Antibody variants against a YlxP-like protein

The antibody Fv covered a strand-rich face of the YlxP-like protein from Bacillota, along with a neighboring helix and several loops. This surface offered exposed backbone, nonpolar side chains and acidic groups. All structures and outcomes here came from computation, and none from experiment.

Target sequence: MIVLGMKVSFLIYHSYSLKDKRSVIKSIIKKTQNKFNVSISEVEAYDTINQGVLGIAVVSNNRIVCQQTLDQVIQEIEDNGEVEIHSIEREEL

Starting Fv: VH: QVQLVQSGAEVKKPGASVKVSCKASGYTFAFYSYHWVRQAPGQGLEWMGYIFEKLRKIKYNEKFKGKATMTSDTSASTAYMELSSLRSDDTAVYYCARLSFTTPFMAYWGQGTTVTVSS VL: DIVMTQSPSTLSASVGDRVTITCKASQSVLLMLAWYQQKPGKAPKLLISDAKKLQSGVPSRFSGSGSGTEFTLTISSLQPDDFATYFCQQAYARPRTFGQGTKLEIK

The two are predicted to dock like this:
């Protein structure tokens, strides 16, 4: 059993309140859950308006499949026109 | 531990070019953006742009488009910045930097590379 | 570009003094502001992120305050190691911009 975890840290443009941020975060989480079989949640930076940190986890019997899935999730987040990823952390759990 | 080590000082004539390197260690190079910051003698700091290899993304401060070219080499864990058509007012210390993971601010800095352009 | 203006440009103070440096933005940057310390011949060091968040390993005599367009860095009791140049920097909009710097000198 292979379990890979990842955190993705990003800027959120056009966010003027925590309500605006929550809307962006919820949209990213929903789109990611609809496309990929992963666990995804906001895990840090709760008290910021223009920043987000999402944690993602994936399980498979194949490490390469886990890595490829996480790469596709990164691209899904980056394709959101309202965010800019600046840092990624990845580890096997 | 996170470390950024830059190439050594350079002395150049006007019209030449210079390529500054920034070698990263202690983490996965491709997973972070690498920022370049200029400081002319006795002056403040200027953000030049960043490169983020995992995302195949380069963003320039408009002031430095055409002057600076940013590249990277993941196999060498190294970011590069080339300055072309050097002029005396390009004399400065050039820093590479990486952001903190949880905030978009430069927590990790290279030691700086002094580029001197003189005739 | 968002212009960041620091005051004063130079500040003379003695060990033990309380020191305040200000930074004004030409438009609101919300809380997307950092403070850096730079000593001669060295790279800048991040002191404060997000206007008020003290970085790990930075002495508690440093504090940040403000939001929007006005920000303050305070050193509550100046130590010999604190004589340096201080810069603010916004990350609200590209390009990122720095203040012109405040040189803190021994009196």
């Amino acid at each position: 059993m292979i379990v890979l975890g990842m955190k993705v840290s990003f800027l959120i443009y056009h966010s003027y309140s925590l309500k605006d941020k929550r809307s962006v975060i919820k949209s990213i989480i929903k789109k990611t859950q609809n496309k990929f079989n992963v666990s995804i949640s906001e895990v840090e930076a709760y008290d910021t308006i223009n920043q987000g940190v999402l944690g993602i986890a994936v399980v498979s019997n194949n490490r390469i499949v886990c890595q490829q899935t996480l790469d596709q999730v990164i691209q899904e987040i980056e394709d959101n026109g309202e965010v800019e990823i600046h840092s990624i952390e990845r580890e096997e759990l | 531990q996170v470390q950024l080590v830059q190439s050594g000082a350079e002395v150049k004539k006007p019209g030449a070019s210079v390529k500054v390197s920034c070698k990263a260690s202690g983490y996965t190079f491709a997973f972070y953006s690498y920022h370049w910051v200029r400081q002319a003698p006795g002056q403040g700091l200027e953000w030049m742009g960043y490169i983020f290899e995992k995302l195949r993304k380069i963003k320039y401060n408009e002031k430095f488009k055409g002057k600076a070219t940013m590249t990277s080499d993941t196999s060498a864990s190294t970011a590069y910045m080339e300055l072309s058509s050097l002029r005396s007012d390009d004399t400065a210390v050039y820093y590479c930097a990486r952001l903190s993971f949880t905030t978009p601010f430069m927590a990790y800095w290279g030691q700086g590379t002094t580029v001197t352009v003189s005739s | 570009d968002i212009v960041m203006t620091q005051s004063p440009s130079t500040l003379s103070a003695s060990v033990g003094d309380r020191v305040t440096i200000t930074c004004k933005a030409s438009q609101s940057v919300l809380l997307m502001l950092a403070w850096y310390q730079q000593k001669p011949g060295k790279a800048p060091k991040l002191l404060i992120s997000d206007a008020k968040k003290l970085q790990s390993g930075v002495p508690s005599r440093f504090s940040g305050s403000g939001s929007g367009t006005e920000f303050t860095l305070t050193i509550s009791s100046l130590q010999p190691d604190d004589f340096a140049t201080y810069f603010c920097q916004q990350a609200y909009a590209r390009p990122r911009t720095f203040g012109q710097g405040t040189k803190l000198e021994i009196k």

Numbering runs sequentially along each chain, and numbered residues without a heavy-chain or light-chain label belong to the target. Each variant was compared with the parent sequence, the best design up to that point, and swaps were carried forward only where stated.

1. The heavy-chain swap was P to F at position 104, in CDR-H3, where proline lay against L11 and Q51. With this swap, predicted affinity fell. Phenylalanine added N50 and a backbone hydrogen bond to Q51, but light-chain M32 and D50 lost Q51, suggesting that the ring disturbed the local fit.

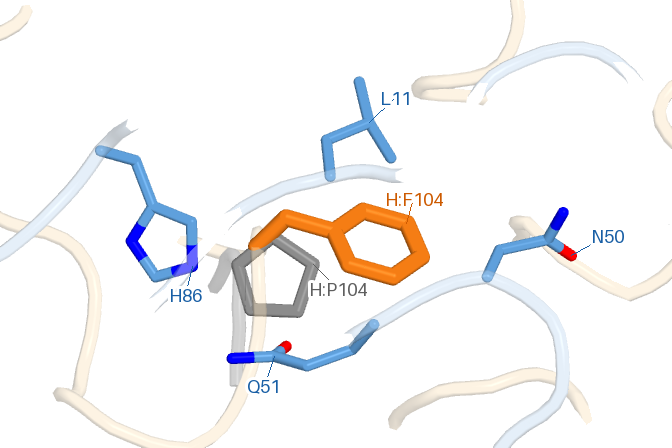
Heavy-chain P to F at position 104 near L11, N50 and Q51, with the old side chain gray, the new orange and target residues blue. Dashes in these pictures mark polar contacts in a single prediction; the text counts only contacts that most of the models share.

2. This variant paired heavy-chain Y to Q at position 32 with S to Y at position 33, in CDR-H1. Tyrosine had touched S87, and serine had hydrogen-bonded to the H86 backbone. Relative to the parent sequence, the pair seemed to disfavor modelled complex formation. Glutamine found no stable partner, while the new tyrosine reached E78 and I85. Backbone pairing with H86 and I88 disappeared, a plausible cost attributable to neither swap alone.

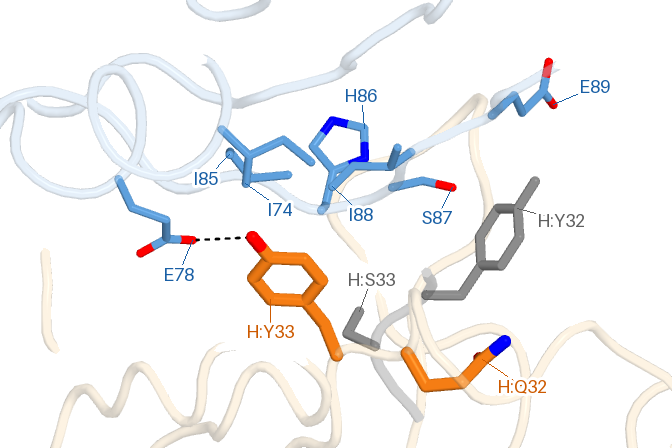
Heavy-chain Y to Q at position 32 and S to Y at position 33, near E78, H86 and S87.

3. Heavy-chain K to Y at position 57 replaced a CDR-H2 lysine that formed a salt bridge with E78. In the predictions, this appeared to compromise binding severely. Tyrosine still hydrogen-bonded to E78, but a neutral hydroxyl probably substituted poorly for a positive charge.

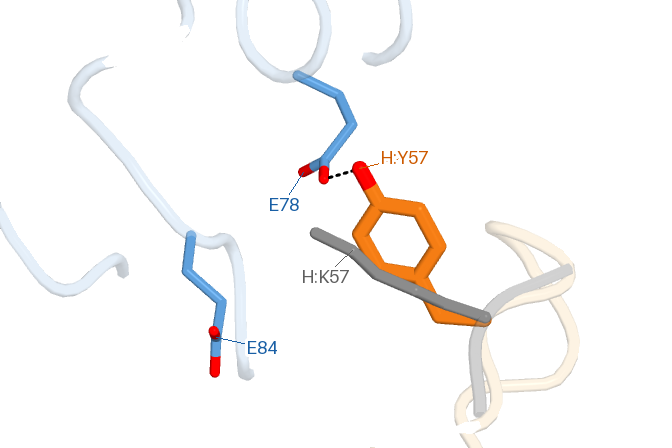
Heavy-chain K to Y at position 57, near E78 and E84.

4. Heavy-chain L to M at position 55 accompanied F to V at position 101. The CDR-H2 leucine had touched E78 and I85, while the CDR-H3 phenylalanine spanned K7, V8, S9, V53, S87, I88 and E89. With both swaps, expected affinity fell sharply. Methionine added I74 and I88, whereas valine kept only a backbone hydrogen bond to S9. Lost ring packing was the likelier cause, though the swaps were not separated.

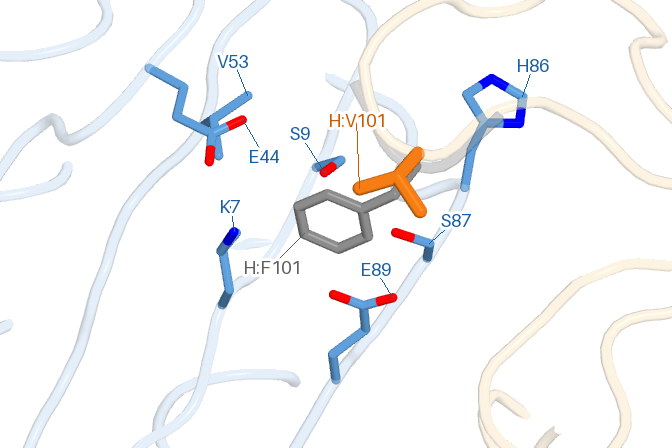
Heavy-chain F to V at position 101, near K7, S9, V53 and E89.

5. Heavy-chain P to T at position 104 replaced the proline resting on L11 and Q51. Against the parent sequence, it was predicted to disfavor complex formation. Threonine left L11 and only grazed Q51 and H86, so proline's compact, rigid ring apparently fitted better.

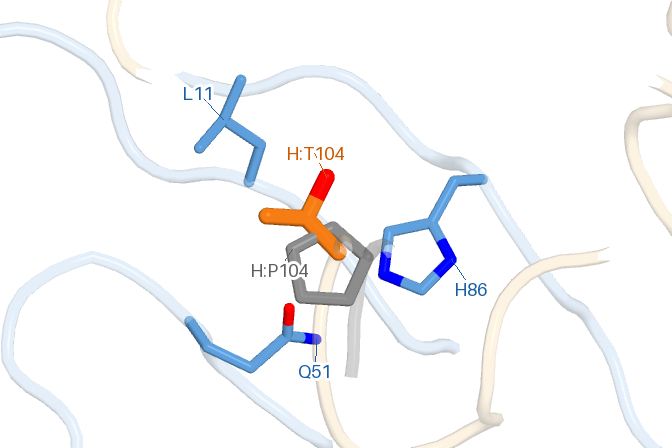
Heavy-chain P to T at position 104, near L11, Q51 and H86.

6. Heavy-chain T to V at position 103 changed a CDR-H3 residue that merely brushed Q51 and H86. The swap appeared neutral for computed binding. Valine remained equally peripheral. Light-chain M32 and D50 lost Q51 here too, so that loss alone probably did not explain other declines.

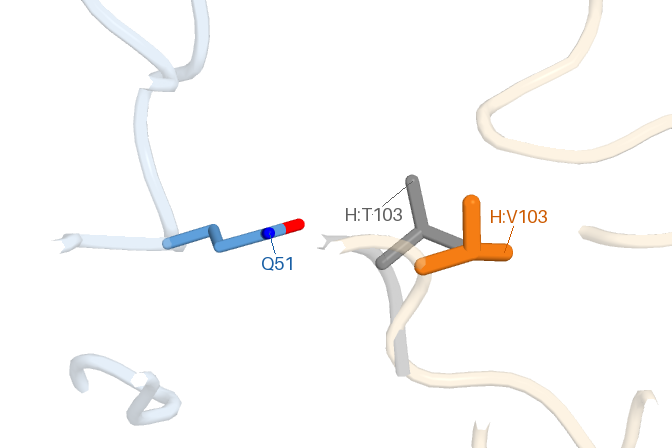
Heavy-chain T to V at position 103, near Q51.

7. Heavy-chain F to K at position 101 put a charge in place of the ring lying across the strands. With lysine there, predicted affinity dropped steeply. A salt bridge formed with E89, but most packing vanished, suggesting that an ion pair could not repay the lost nonpolar contact.

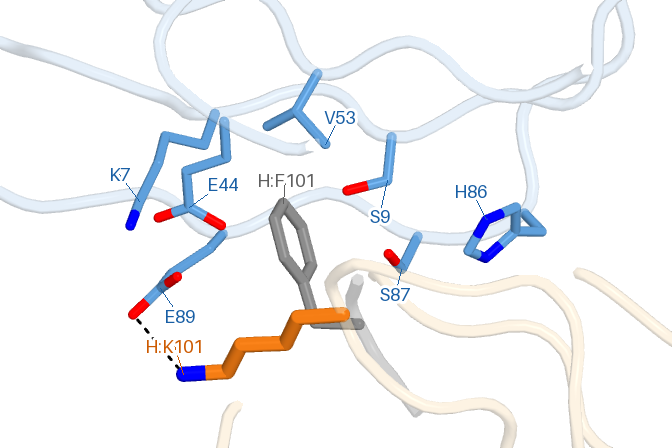
Heavy-chain F to K at position 101, near S9, V53 and E89.

8. Heavy-chain K to F at position 54 replaced a CDR-H2 lysine that paired with D71 but sat near the positive R90. Relative to the parent sequence, modelled complex formation seemed unaffected. Phenylalanine settled against I74 and I88, and this packing, with less repulsion, perhaps offset the missing salt bridge.

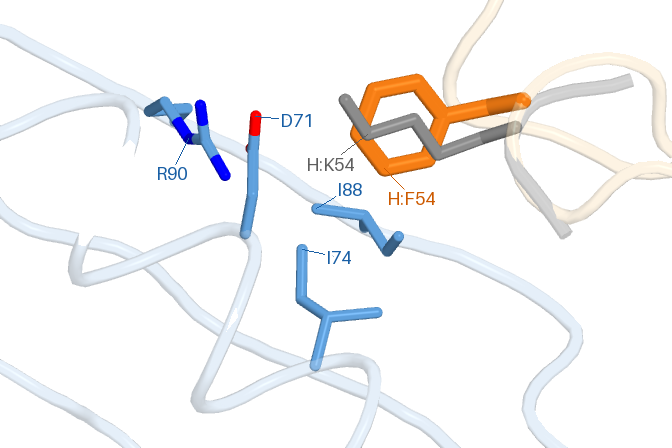
Heavy-chain K to F at position 54, near D71, I74, I88 and R90.

9. Light-chain Y to F at position 92 removed the hydroxyl from a CDR-L3 ring that skimmed Y16 and N50. This appeared to boost predicted binding, and the variant became the parent sequence. Phenylalanine rested against Y16, possibly because the ring could approach without burying a polar group.

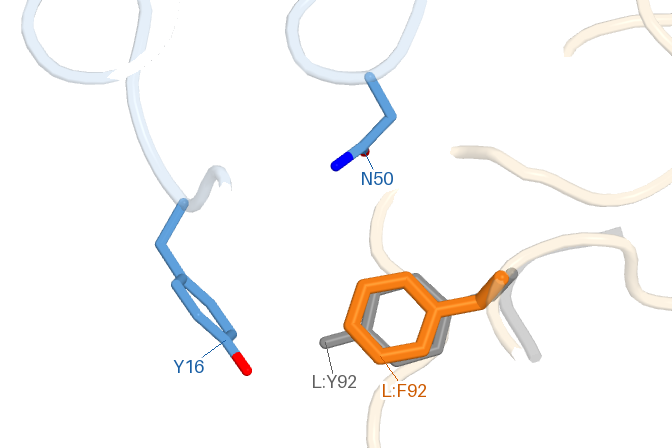
Light-chain Y to F at position 92, near Y16 and N50.

10. Heavy-chain F to Y at position 31 came with T to D at position 102. The CDR-H1 phenylalanine had contacted I88 and R90, and the CDR-H3 threonine had grazed E44 and Q51. With both swaps, expected affinity held steady. Tyrosine added a hydrogen bond to R90, while aspartate sat near the like-charged E44. These effects may have cancelled, or both may have been small.

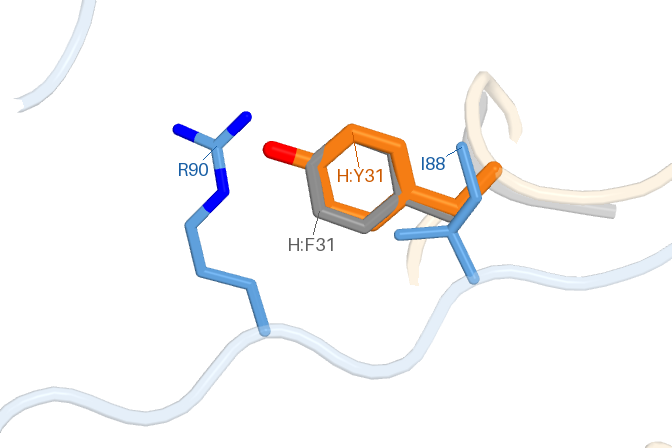
Heavy-chain F to Y at position 31, near I88 and R90.

11. Heavy-chain L to Q at position 99 changed a CDR-H3 leucine lying against H86. Compared with the parent sequence, it seemed to strongly disfavor modelled complex formation. Glutamine kept that contact and added a hydrogen bond to H86, but both chains lost contacts with Q51. Burying the amide may have cost more than the bond returned.

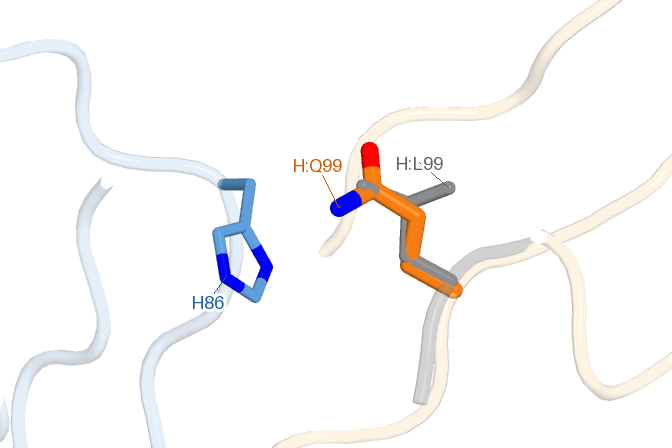
Heavy-chain L to Q at position 99, near H86.

12. Heavy-chain F to H at position 101 and T to S at position 102 replaced the strand-spanning ring and its neighbor near E44 and Q51. Together they appeared to compromise computed binding greatly. Histidine hydrogen-bonded to E89 but lost the wider packing, and serine scarcely reached Q51. The smaller, polar ring was the likelier cause, although it was not tested alone.

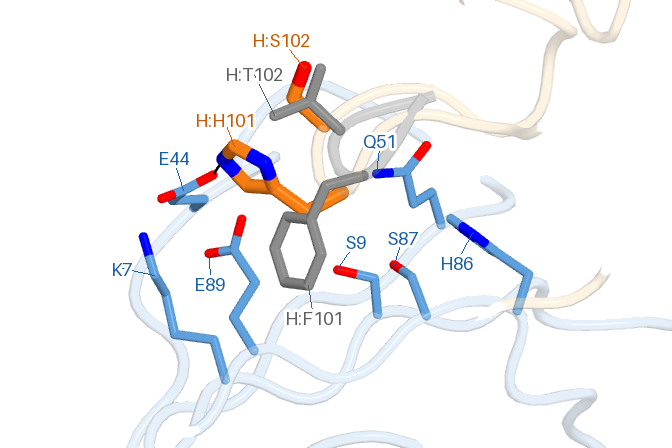
Heavy-chain F to H at position 101 and T to S at position 102, near S9, Q51 and E89.

13. Heavy-chain F to Y at position 101 joined P to Y at position 104, altering the ring across the strands and the proline on L11 and Q51. With both tyrosines, predicted affinity fell markedly. The first retained only E89 and the backbone bond to S9, while the second touched L11, N50 and Q51. Added bulk at either site could have displaced the loop.

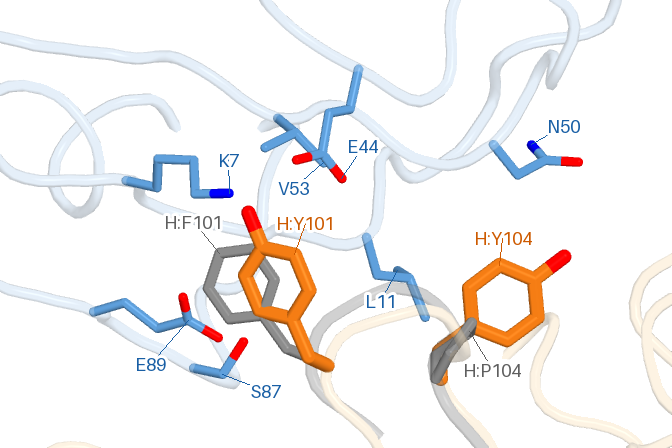
Heavy-chain F to Y at position 101 and P to Y at position 104, near L11, N50 and E89.

14. Heavy-chain K to M at position 54 and L to Y at position 99 replaced partners of D71 and H86, respectively. Relative to the parent sequence, they were predicted to leave complex formation about unchanged. Methionine made only glancing contacts, tyrosine stayed against H86, and light-chain R96 gained a salt bridge with E84, perhaps compensating for the one lost at D71.

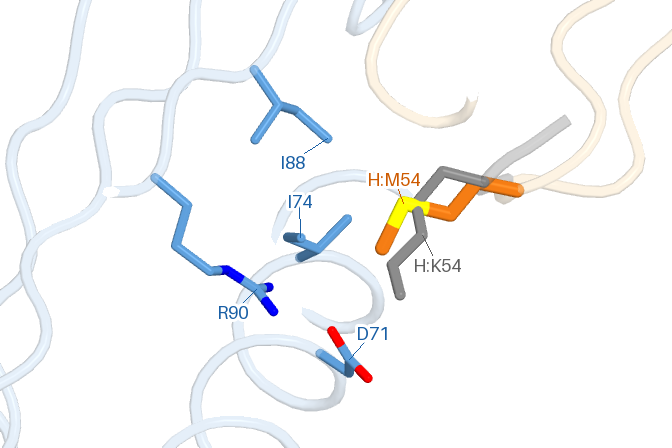
Heavy-chain K to M at position 54, near D71, I74 and R90.

15. Heavy-chain F to S at position 101 exchanged the ring covering V53 and the surrounding strands for a small polar group. This appeared to compromise modelled binding severely. Serine hydrogen-bonded to E89 and kept the backbone bond to S9, but was presumably too small to cover the patch.

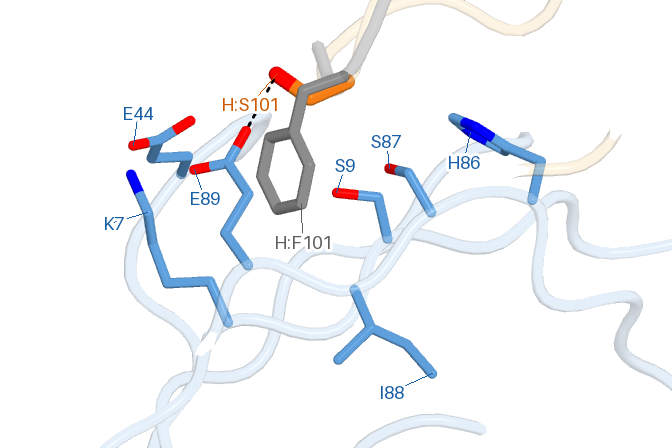
Heavy-chain F to S at position 101, near S9, S87 and E89.

16. Heavy-chain F to Q at position 101 placed an amide on the same strand patch. With glutamine there, expected affinity fell sharply. It hydrogen-bonded to S9, S87 and the K7 backbone, yet these polar links apparently could not replace the ring's packing.

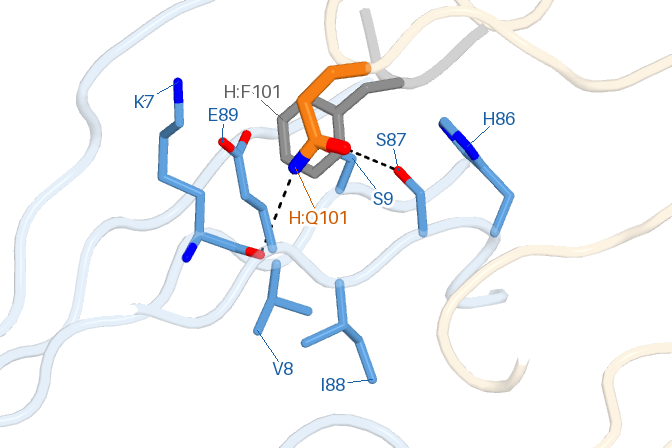
Heavy-chain F to Q at position 101, near K7, S9 and S87.

17. Heavy-chain L to P at position 99 accompanied T to V at position 103. Leucine had leaned on H86, and threonine had brushed Q51 and H86. Relative to the parent sequence, the pair seemed to favor modelled complex formation, and both were carried forward. Proline kept the H86 contact, while valine only grazed it. Heavy-chain S100 gained a backbone hydrogen bond to S87, heavy-chain P104 reached H86, and light-chain R94 settled against Y13. Since the valine alone had been neutral in an earlier parent, proline plausibly helped by shaping the loop, though a joint effect remained possible.

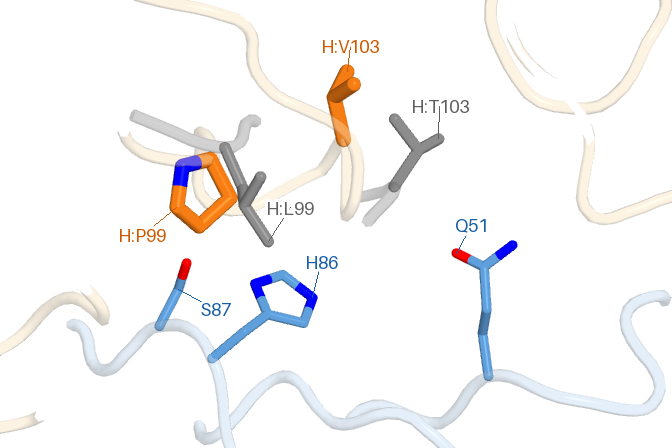
Heavy-chain L to P at position 99 and T to V at position 103, near Q51, H86 and S87.

18. Heavy-chain F to M at position 101 came with light-chain A to R at position 91. The ring had spanned the strands, and the CDR-L3 alanine had lightly touched L11 and Y13. The combination appeared to compromise predicted binding greatly. Methionine kept the ring's contacts except V53, and arginine hydrogen-bonded to N50 while other light-chain contacts with N50 and Q51 disappeared. Either methionine's flexibility or arginine's bulk could have been responsible.

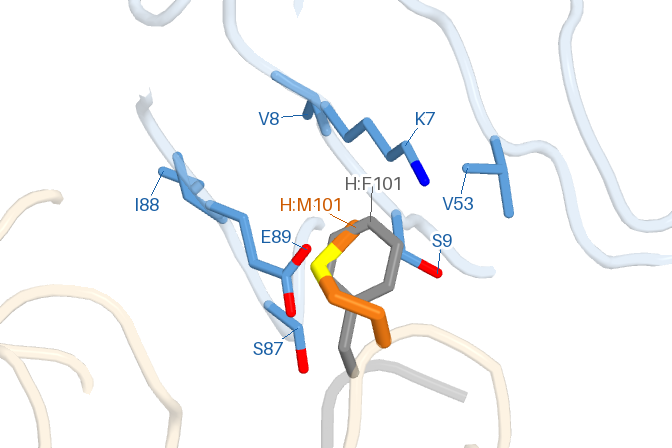
Heavy-chain F to M at position 101, near K7, S9, V53 and E89.

The best design carried light-chain Y to F at position 92, with heavy-chain L to P at position 99 and T to V at position 103. It ranked far above the start, and its interface was predicted with confidence.

Final Fv: VH: QVQLVQSGAEVKKPGASVKVSCKASGYTFAFYSYHWVRQAPGQGLEWMGYIFEKLRKIKYNEKFKGKATMTSDTSASTAYMELSSLRSDDTAVYYCARPSFTVPFMAYWGQGTTVTVSS VL: DIVMTQSPSTLSASVGDRVTITCKASQSVLLMLAWYQQKPGKAPKLLISDAKKLQSGVPSRFSGSGSGTEFTLTISSLQPDDFATYFCQQAFARPRTFGQGTKLEIK

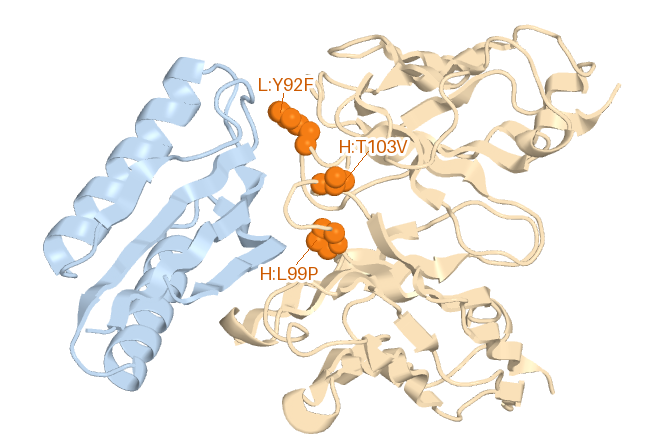
The final complex, with the target pale blue, the binder pale orange and side chains differing from the start as orange spheres.

Above all, the predictions favored phenylalanine at heavy-chain position 101, a flat nonpolar ring across the target's strands, since every variant replacing it fared far worse. Around it, they favored prolines at heavy-chain positions 99 and 104, and backbone pairing of heavy-chain F31 and S33 with I88 and H86. They also favored a positive charge at heavy-chain position 57 facing E78, and a hydroxyl-free ring at light-chain position 92 against Y16. Heavy-chain positions 31, 54, 102 and 103 tolerated some change. The predictions argued against glutamine at heavy-chain position 99, against disturbing the backbone pairing, and against trading broad nonpolar packing for hydrogen bonds or a salt bridge.